Side-chain substitutions in a minibinder against a phage gp6-like head-tail connector protein

A tryptophan at the very end of the chain marked one edge of the site studied on the target, a phage gp6-like head-tail connector protein from Clostridia. The site also took in a glutamate-rich helix leading toward that residue, an earlier helix and a short loop.

Target sequence: MDKELLLDSVKNKLNITWEDSLTNFKLSDLVNDAIVAMNFKLGADIDYSKNGLEHQLFLNYCLYSYNNCLNEFDTNYMNEIYQIRSIYEVKEYEENEIW

The starting design was a 94-residue minibinder: DEEIERLVEEIEEKYGGFLFPGNLGILVERVRLAMKHAPKDNKEAREAAIAFLKSVRDEKGSFSSLRERARVILKLAGDDAREKAKKEFREMRQ

Here is the predicted structure of the unmutated complex.
């Protein structure tokens, strides 16, 4: 996963146009925490740097995290969460059918 | 096992509003059911299951590592426990 590309995409989503080491460090922490949280929410180790539904949902998660609104995220994005879970659930089932 | 069921309840509350949250819910349920049917004196499996459930609750580790840990736990639980868990899991999904 290209974390530098992902960080740039998040900065763009948040309208952060300046560069400084403290801002970049804080956003890097936010992104790293979001990767872990979103992997658990969606049920797979996902590459969020690739264009697609996962990327767009990840950016919105980071926006909600940045604005301290995460308590509303699941409700607002329930359909997208289910759609992405469905994509990865099929793949994981095929790989993890072994009991 | 009271501790395992308590941890599962904590996990379900954390992910509340979503029934069986994809592959994570499947891993948790497989472990829970395997331990439900495991011999009560199987301390190795029990300790591994508790550690796994704590990792899930605390969002620690990668999904790939959690999947492998769950597979190991099912093996430790034993063939009889695993087969009973598999049957119960299939019945619940019908």
């Amino acid at each position: 996963m290209d974390k530098e590309l992902l960080l740039d995409s998040v900065k763009n989503k948040l309208n952060i146009t300046w560069e400084d080491s403290l801002t970049n460090f804080k956003l890097s922490d936010l992104v790293n925490d979001a990767i872990v949280a979103m992997n658990f929410k969606l049920g797979a180790d996902i590459d969020y740097s690739k264009n697609g539904l996962e990327h767009q949902l990840f950016l919105n998660y980071c926006l909600y995290s940045y604005n301290n609104c995460l308590n509303e995220f699941d409700t607002n994005y329930m359909n997208e969460i289910y759609q992405i879970r469905s994509i990865y659930e099929v793949k994981e089932y095929e790989e993890n059918e072994i009991w | 096992d009271e501790e395992i069921e308590r941890l599962v309840e904590e996990i379900e509350e954390k992910y509340g509003g979503f029934l069986f949250p994809g592959n994570l819910g499947i891993l948790v349920e497989r472990v829970r059911l395997a331990m439900k049917h495991a011999p009560k004196d199987n301390k190795e499996a029990r300790e591994a299951a508790i550690a796994f459930l704590k990792s899930v609750r605390d969002e620690k580790g990668s999904f790939s590592s959690l999947r492998e840990r769950a597979r190991v736990i099912l093996k430790l639980a034993g063939d009889d426990a695993r087969e009973k868990a598999k049957k119960e899991f299939r019945e619940m999904r019908q």

Each mutant was made from the best design so far and compared with it. All structures and binding effects were computed estimates, which only experiment could confirm.

Versus the starting design, the binder substitution N23->L was predicted to bind far worse. In helix 2, N23 had hydrogen-bonded to the backbone of target G43 and Y88 and rested against E89 and E92. Leucine could not form such bonds, but the mutant gave no reliable model of the complex, so the cause remained uncertain.

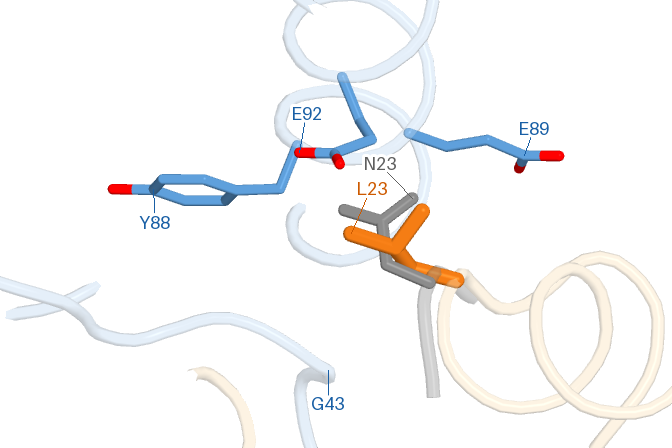
N23->L beside target G43, Y88, E89 and E92, with the old side chain gray, the new one orange and target residues blue. In every panel, a dashed line is a polar contact in that particular model; the description keeps to bonds found in a majority of the models.

After L66->F in helix 4, the binder showed a large loss in predicted affinity. Leucine had lain against target F40, whereas the mutant could not be placed with confidence. The larger ring may have crowded that contact.

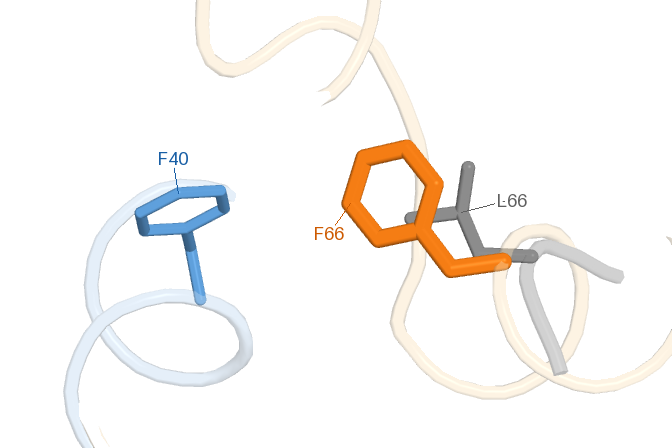
L66->F beside target F40.

The modelled effect of F63->N, also in helix 4, was a probable loss in affinity. Phenylalanine had covered target G43, A44 and E92. Asparagine left E92 but added hydrogen bonds to target D45 and the backbone of N39. These apparently did not repay the loss of nonpolar surface.

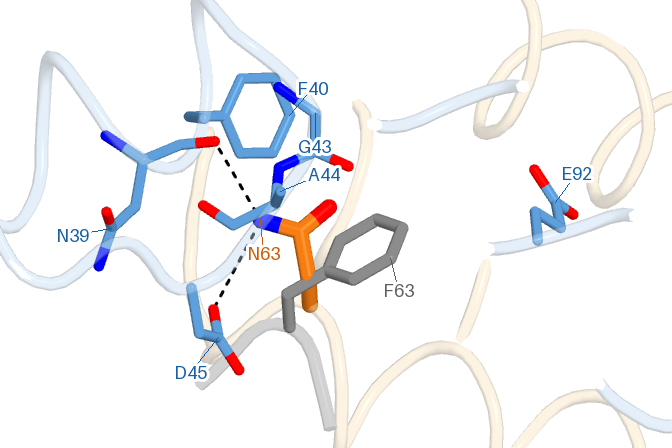
F63->N among target N39, F40, G43, A44, D45 and E92.

Against the starting design, P21->Y together with N23->L was computed to bind far worse. The binder's loop proline had leaned on target R85, and no dependable arrangement emerged for the mutant. Since N23->L alone had done likewise, the tyrosine could not be judged.

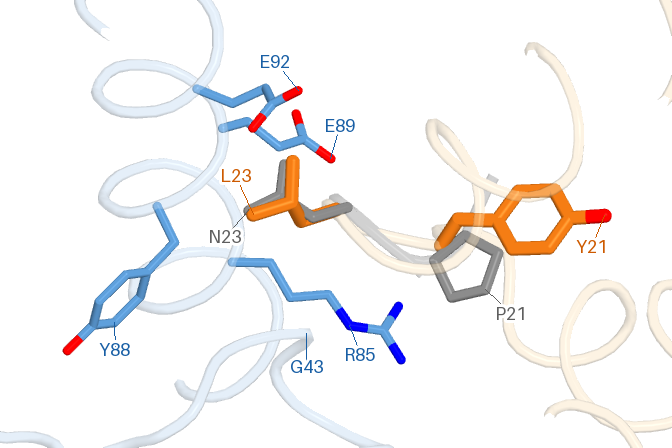
P21->Y and N23->L near target G43, R85, Y88, E89 and E92.

With N23->V, predicted affinity stayed about level, and the starting design was retained. Valine gave up the side-chain hydrogen bonds yet still touched target G43, Y88, E89 and E92, while the backbone of binder G22 gained a bond to E89. Set beside leucine, this suggested that compactness mattered more here than hydrogen bonding.

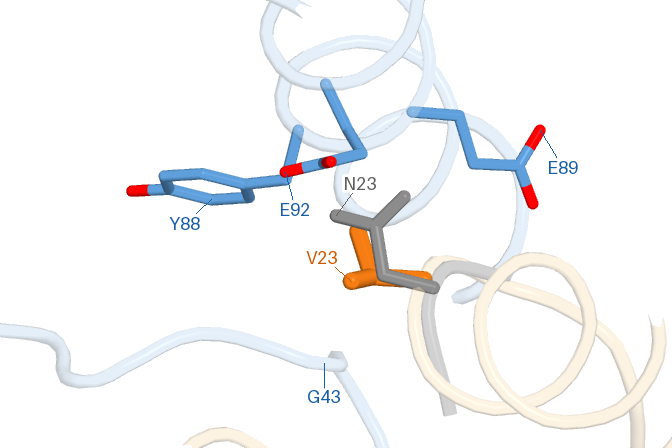
N23->V beside target G43, Y88, E89 and E92.

For L74->F in helix 4, the prediction was a likely gain in affinity, and this mutant became the best design so far. Both side chains met the target's terminal tryptophan, W99. An aromatic ring plausibly offered the indole a broader surface.

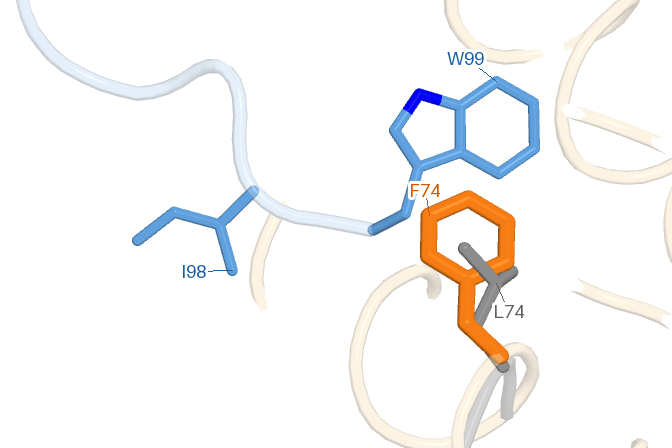
L74->F near target I98 and W99.

Versus that design, I26->S with F63->M was predicted to bind better, and both were carried forward. In helix 2, serine exchanged isoleucine's contact with target E89 for a hydrogen bond to E97. Methionine kept the contacts with target G43 and A44 and the main-chain bond to D45, and also fitted against F40 and D45. Its flexibility may have suited that loop, although neither substitution was tested alone.

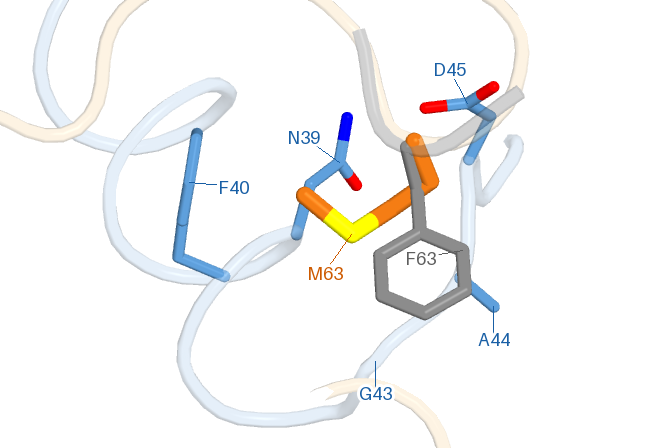
F63->M among target N39, F40, G43, A44 and D45.

After V56->W in helix 3, computed affinity fell steeply. Valine had only grazed target F40, and tryptophan pressed against it, but binder P21 and N23 lost their hydrogen bonds to target R85 and Y88, respectively. The added bulk seemed to shift the binder at the expense of other contacts.

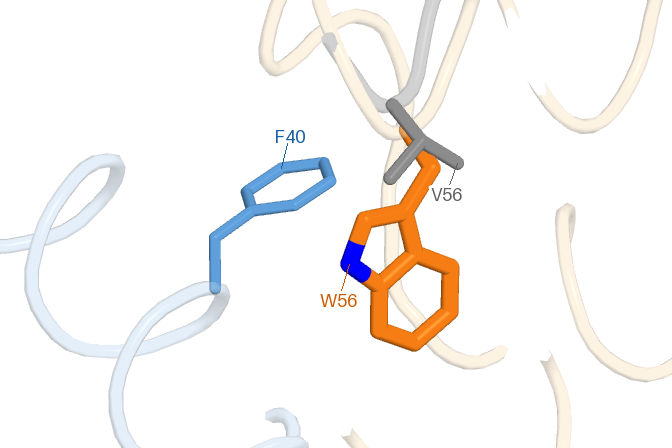
V56->W beside target F40.

The pair R71->G and R93->Y probably cost affinity, according to the modelling. In helix 4, R71 had lain along target I98, which glycine scarcely reached. In helix 5, R93 had formed a salt bridge with target E97, whereas tyrosine found no lasting partner. Either loss could have been responsible.

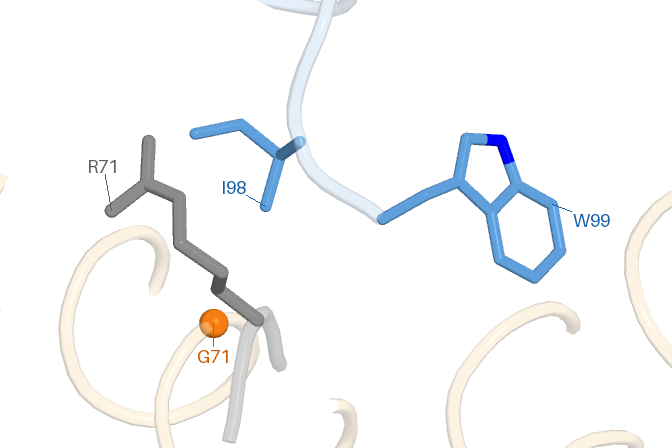
R71->G near target I98 and W99.

Compared with the best design so far, L66->P was expected to bind far worse. Leucine's contact with target F40 gave way to a complex that could not be modelled reliably. Proline lacks a backbone amide hydrogen and may have distorted helix 4.

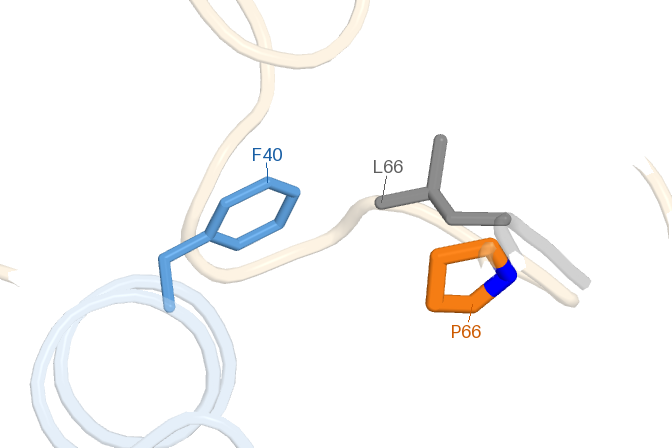
L66->P, laid onto the earlier design's pose, beside target F40.

Following N23->E and R93->D, the binder showed a large drop in predicted affinity. Glutamate lost asparagine's hydrogen bonds to target E92 and the Y88 backbone, merely touching E92, and aspartate gave up the salt bridge to target E97. Repulsion from this acidic stretch was a plausible cause, though the two effects were not separated.

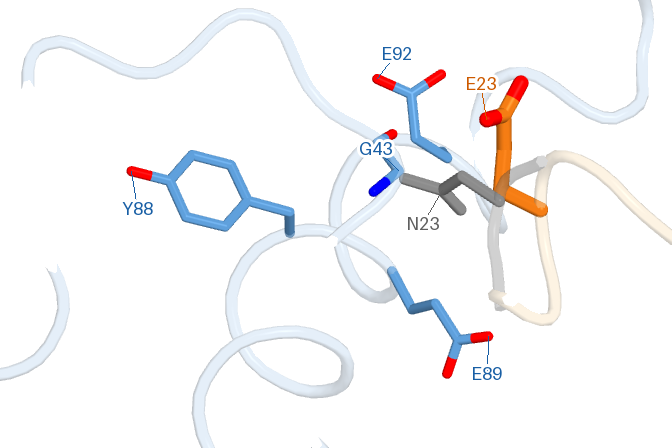
N23->E beside target G43, Y88, E89 and E92.

The calculations pointed to a probable loss in affinity for L19->E with R82->M. The binder's loop leucine had contacted target D74 and I81, with a backbone bond to R85, whereas glutamate set a negative charge close to that of D74. In helix 5, methionine met target W99 as arginine had. Repulsion therefore seemed the likelier explanation, but no mutant isolated it.

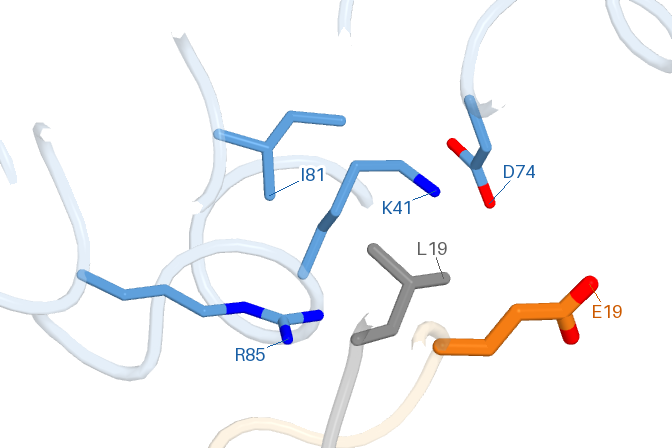
L19->E near target K41, D74, I81 and R85.

Versus the best design so far, N23->R with K86->R was predicted to bind worse. R23 kept the bond to the target's Y88 backbone and formed a salt bridge with E92, but left G43 and E89. Binder position 86, in helix 5, stayed against target W99. The long arginine may have fitted position 23 poorly despite its complementary charge, although K86->R could also have contributed.

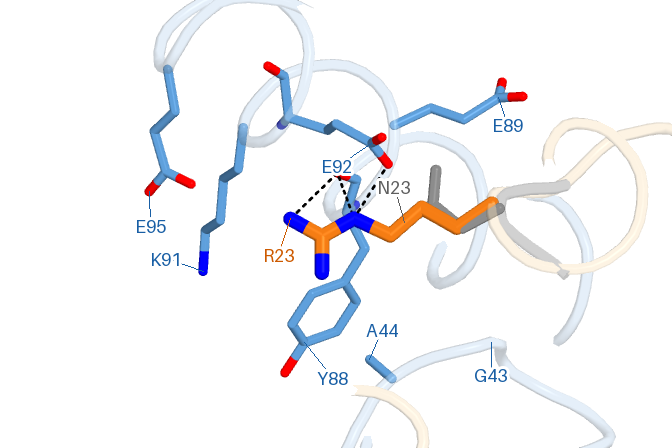
N23->R among target G43, Y88, E89, E92 and their neighbours.

After F18->H, the binder showed a gain in predicted affinity, and the substitution was kept. In this loop, phenylalanine had touched target D74, M78 and I81. Histidine retained M78 and the main-chain bond to R85, and added a hydrogen bond to target Y82, which binder P21 now also touched. A smaller, polar ring apparently suited this partly polar patch.

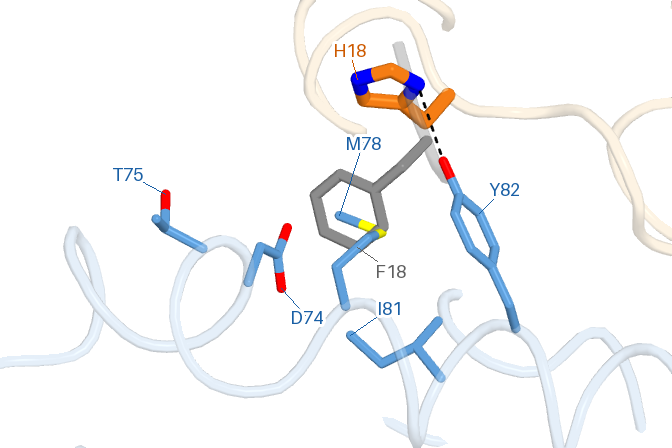
F18->H among target D74, T75, M78, I81 and Y82.

The likely result of R30->I in helix 2, as modelled, was a large loss in affinity. Arginine had hydrogen-bonded to the backbone of target N96 and I98 while lying against W99. Isoleucine touched I98 and W99 but made neither bond, which suggested that the target's tail needed a polar anchor.

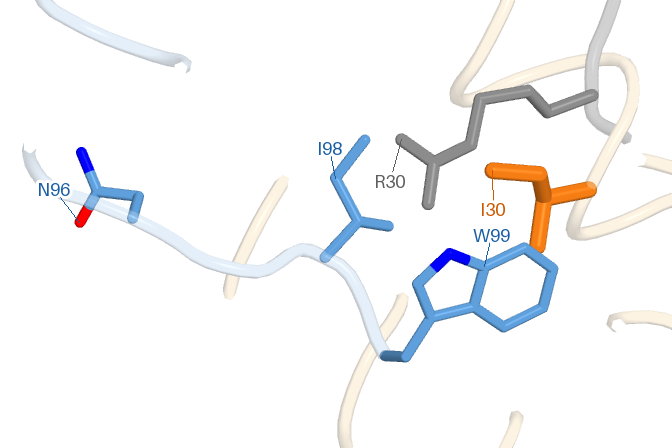
R30->I near target N96, I98 and W99.

Relative to the best design so far, L24->P was computed to bind far worse. Proline still met target F40, as leucine had, but binder H18 left target M78, and binder G22 and N23 lost their bonds to target E89 and Y88. Proline probably disturbed helix 2 and the preceding loop.

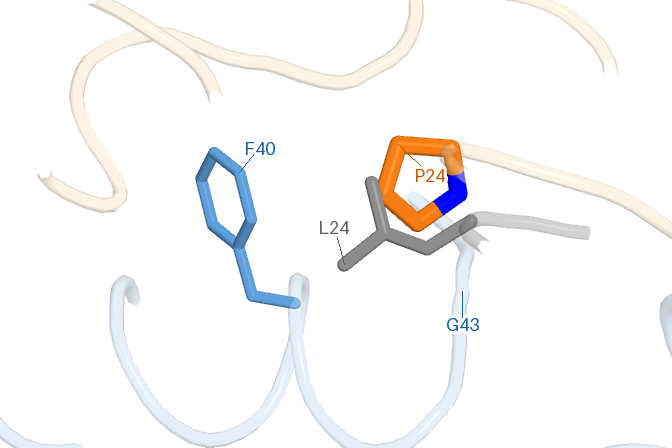
L24->P beside target F40 and G43.

With F89->I in helix 5, predicted affinity dropped sharply. Both residues touched target W99, so the local contacts did not explain the result. Elsewhere, binder P21 and N23 lost their bonds to target R85 and Y88, hinting that the ring had helped to orient the whole binder.

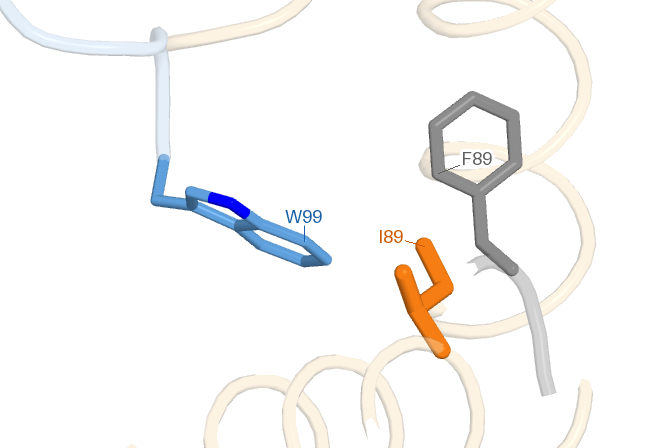
F89->I beside target W99.

For S26->R with A85->K, the computed outcome was probably a large loss in affinity. Serine had by then only brushed target E89, and arginine formed a salt bridge with it. In helix 5, however, lysine lost alanine's contact with target W99, and binder R82 and K86 lost theirs too. A long, charged side chain may have displaced the tryptophan, though the substitutions were not tested separately.

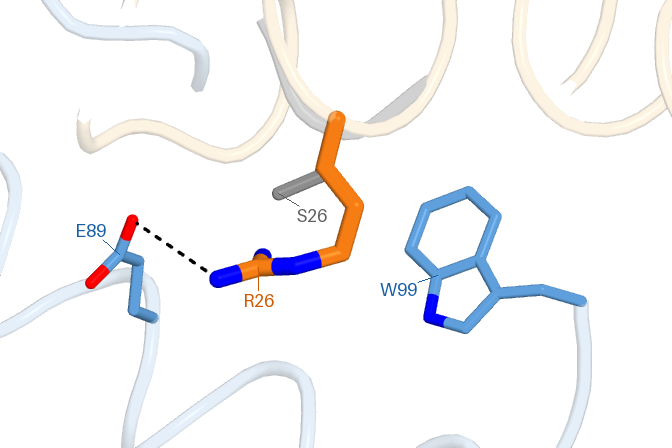
S26->R near target E89 and W99.

The best design overall carried F18->H, I26->S, F63->M and L74->F. Its interface was modelled with confidence, and it was predicted to bind far better than the start.

Its sequence was: DEEIERLVEEIEEKYGGHLFPGNLGSLVERVRLAMKHAPKDNKEAREAAIAFLKSVRDEKGSMSSLRERARVIFKLAGDDAREKAKKEFREMRQ

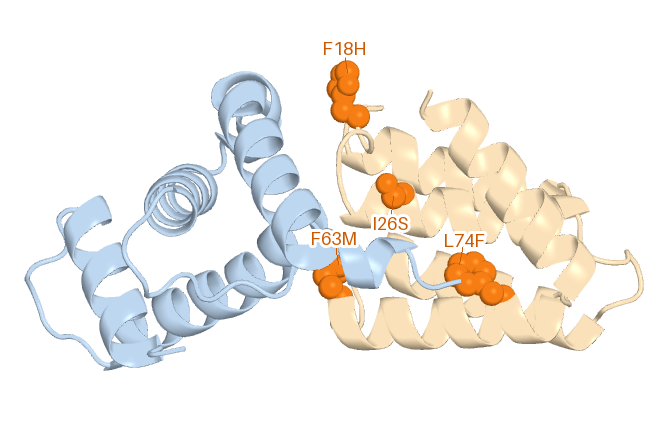
The whole final complex, with the target pale blue, the binder pale orange and side chains that differ from the start as orange spheres.

Taken together, the predictions favored a binder that held three parts of the target. Around target W99, they favored aromatic rings at binder positions 74 and 89, a small alanine at 85, and an arginine at 30 to bond with the tail's backbone. At target F40 and the loop from G43 to D45, they favored leucines at binder positions 24 and 66 and a nonpolar side chain such as methionine at 63, with S64 bonding to D45. Along the target helix from M78 to E92, they favored histidine at binder position 18 and a compact asparagine or valine at 23.

The predictions disfavored proline in the contacting helices, extra bulk against target F40 and, on the evidence of double mutants, acidic side chains facing target D74, E92 or E97. A new hydrogen bond or salt bridge did not by itself ensure better predicted binding when existing contacts were lost alongside it.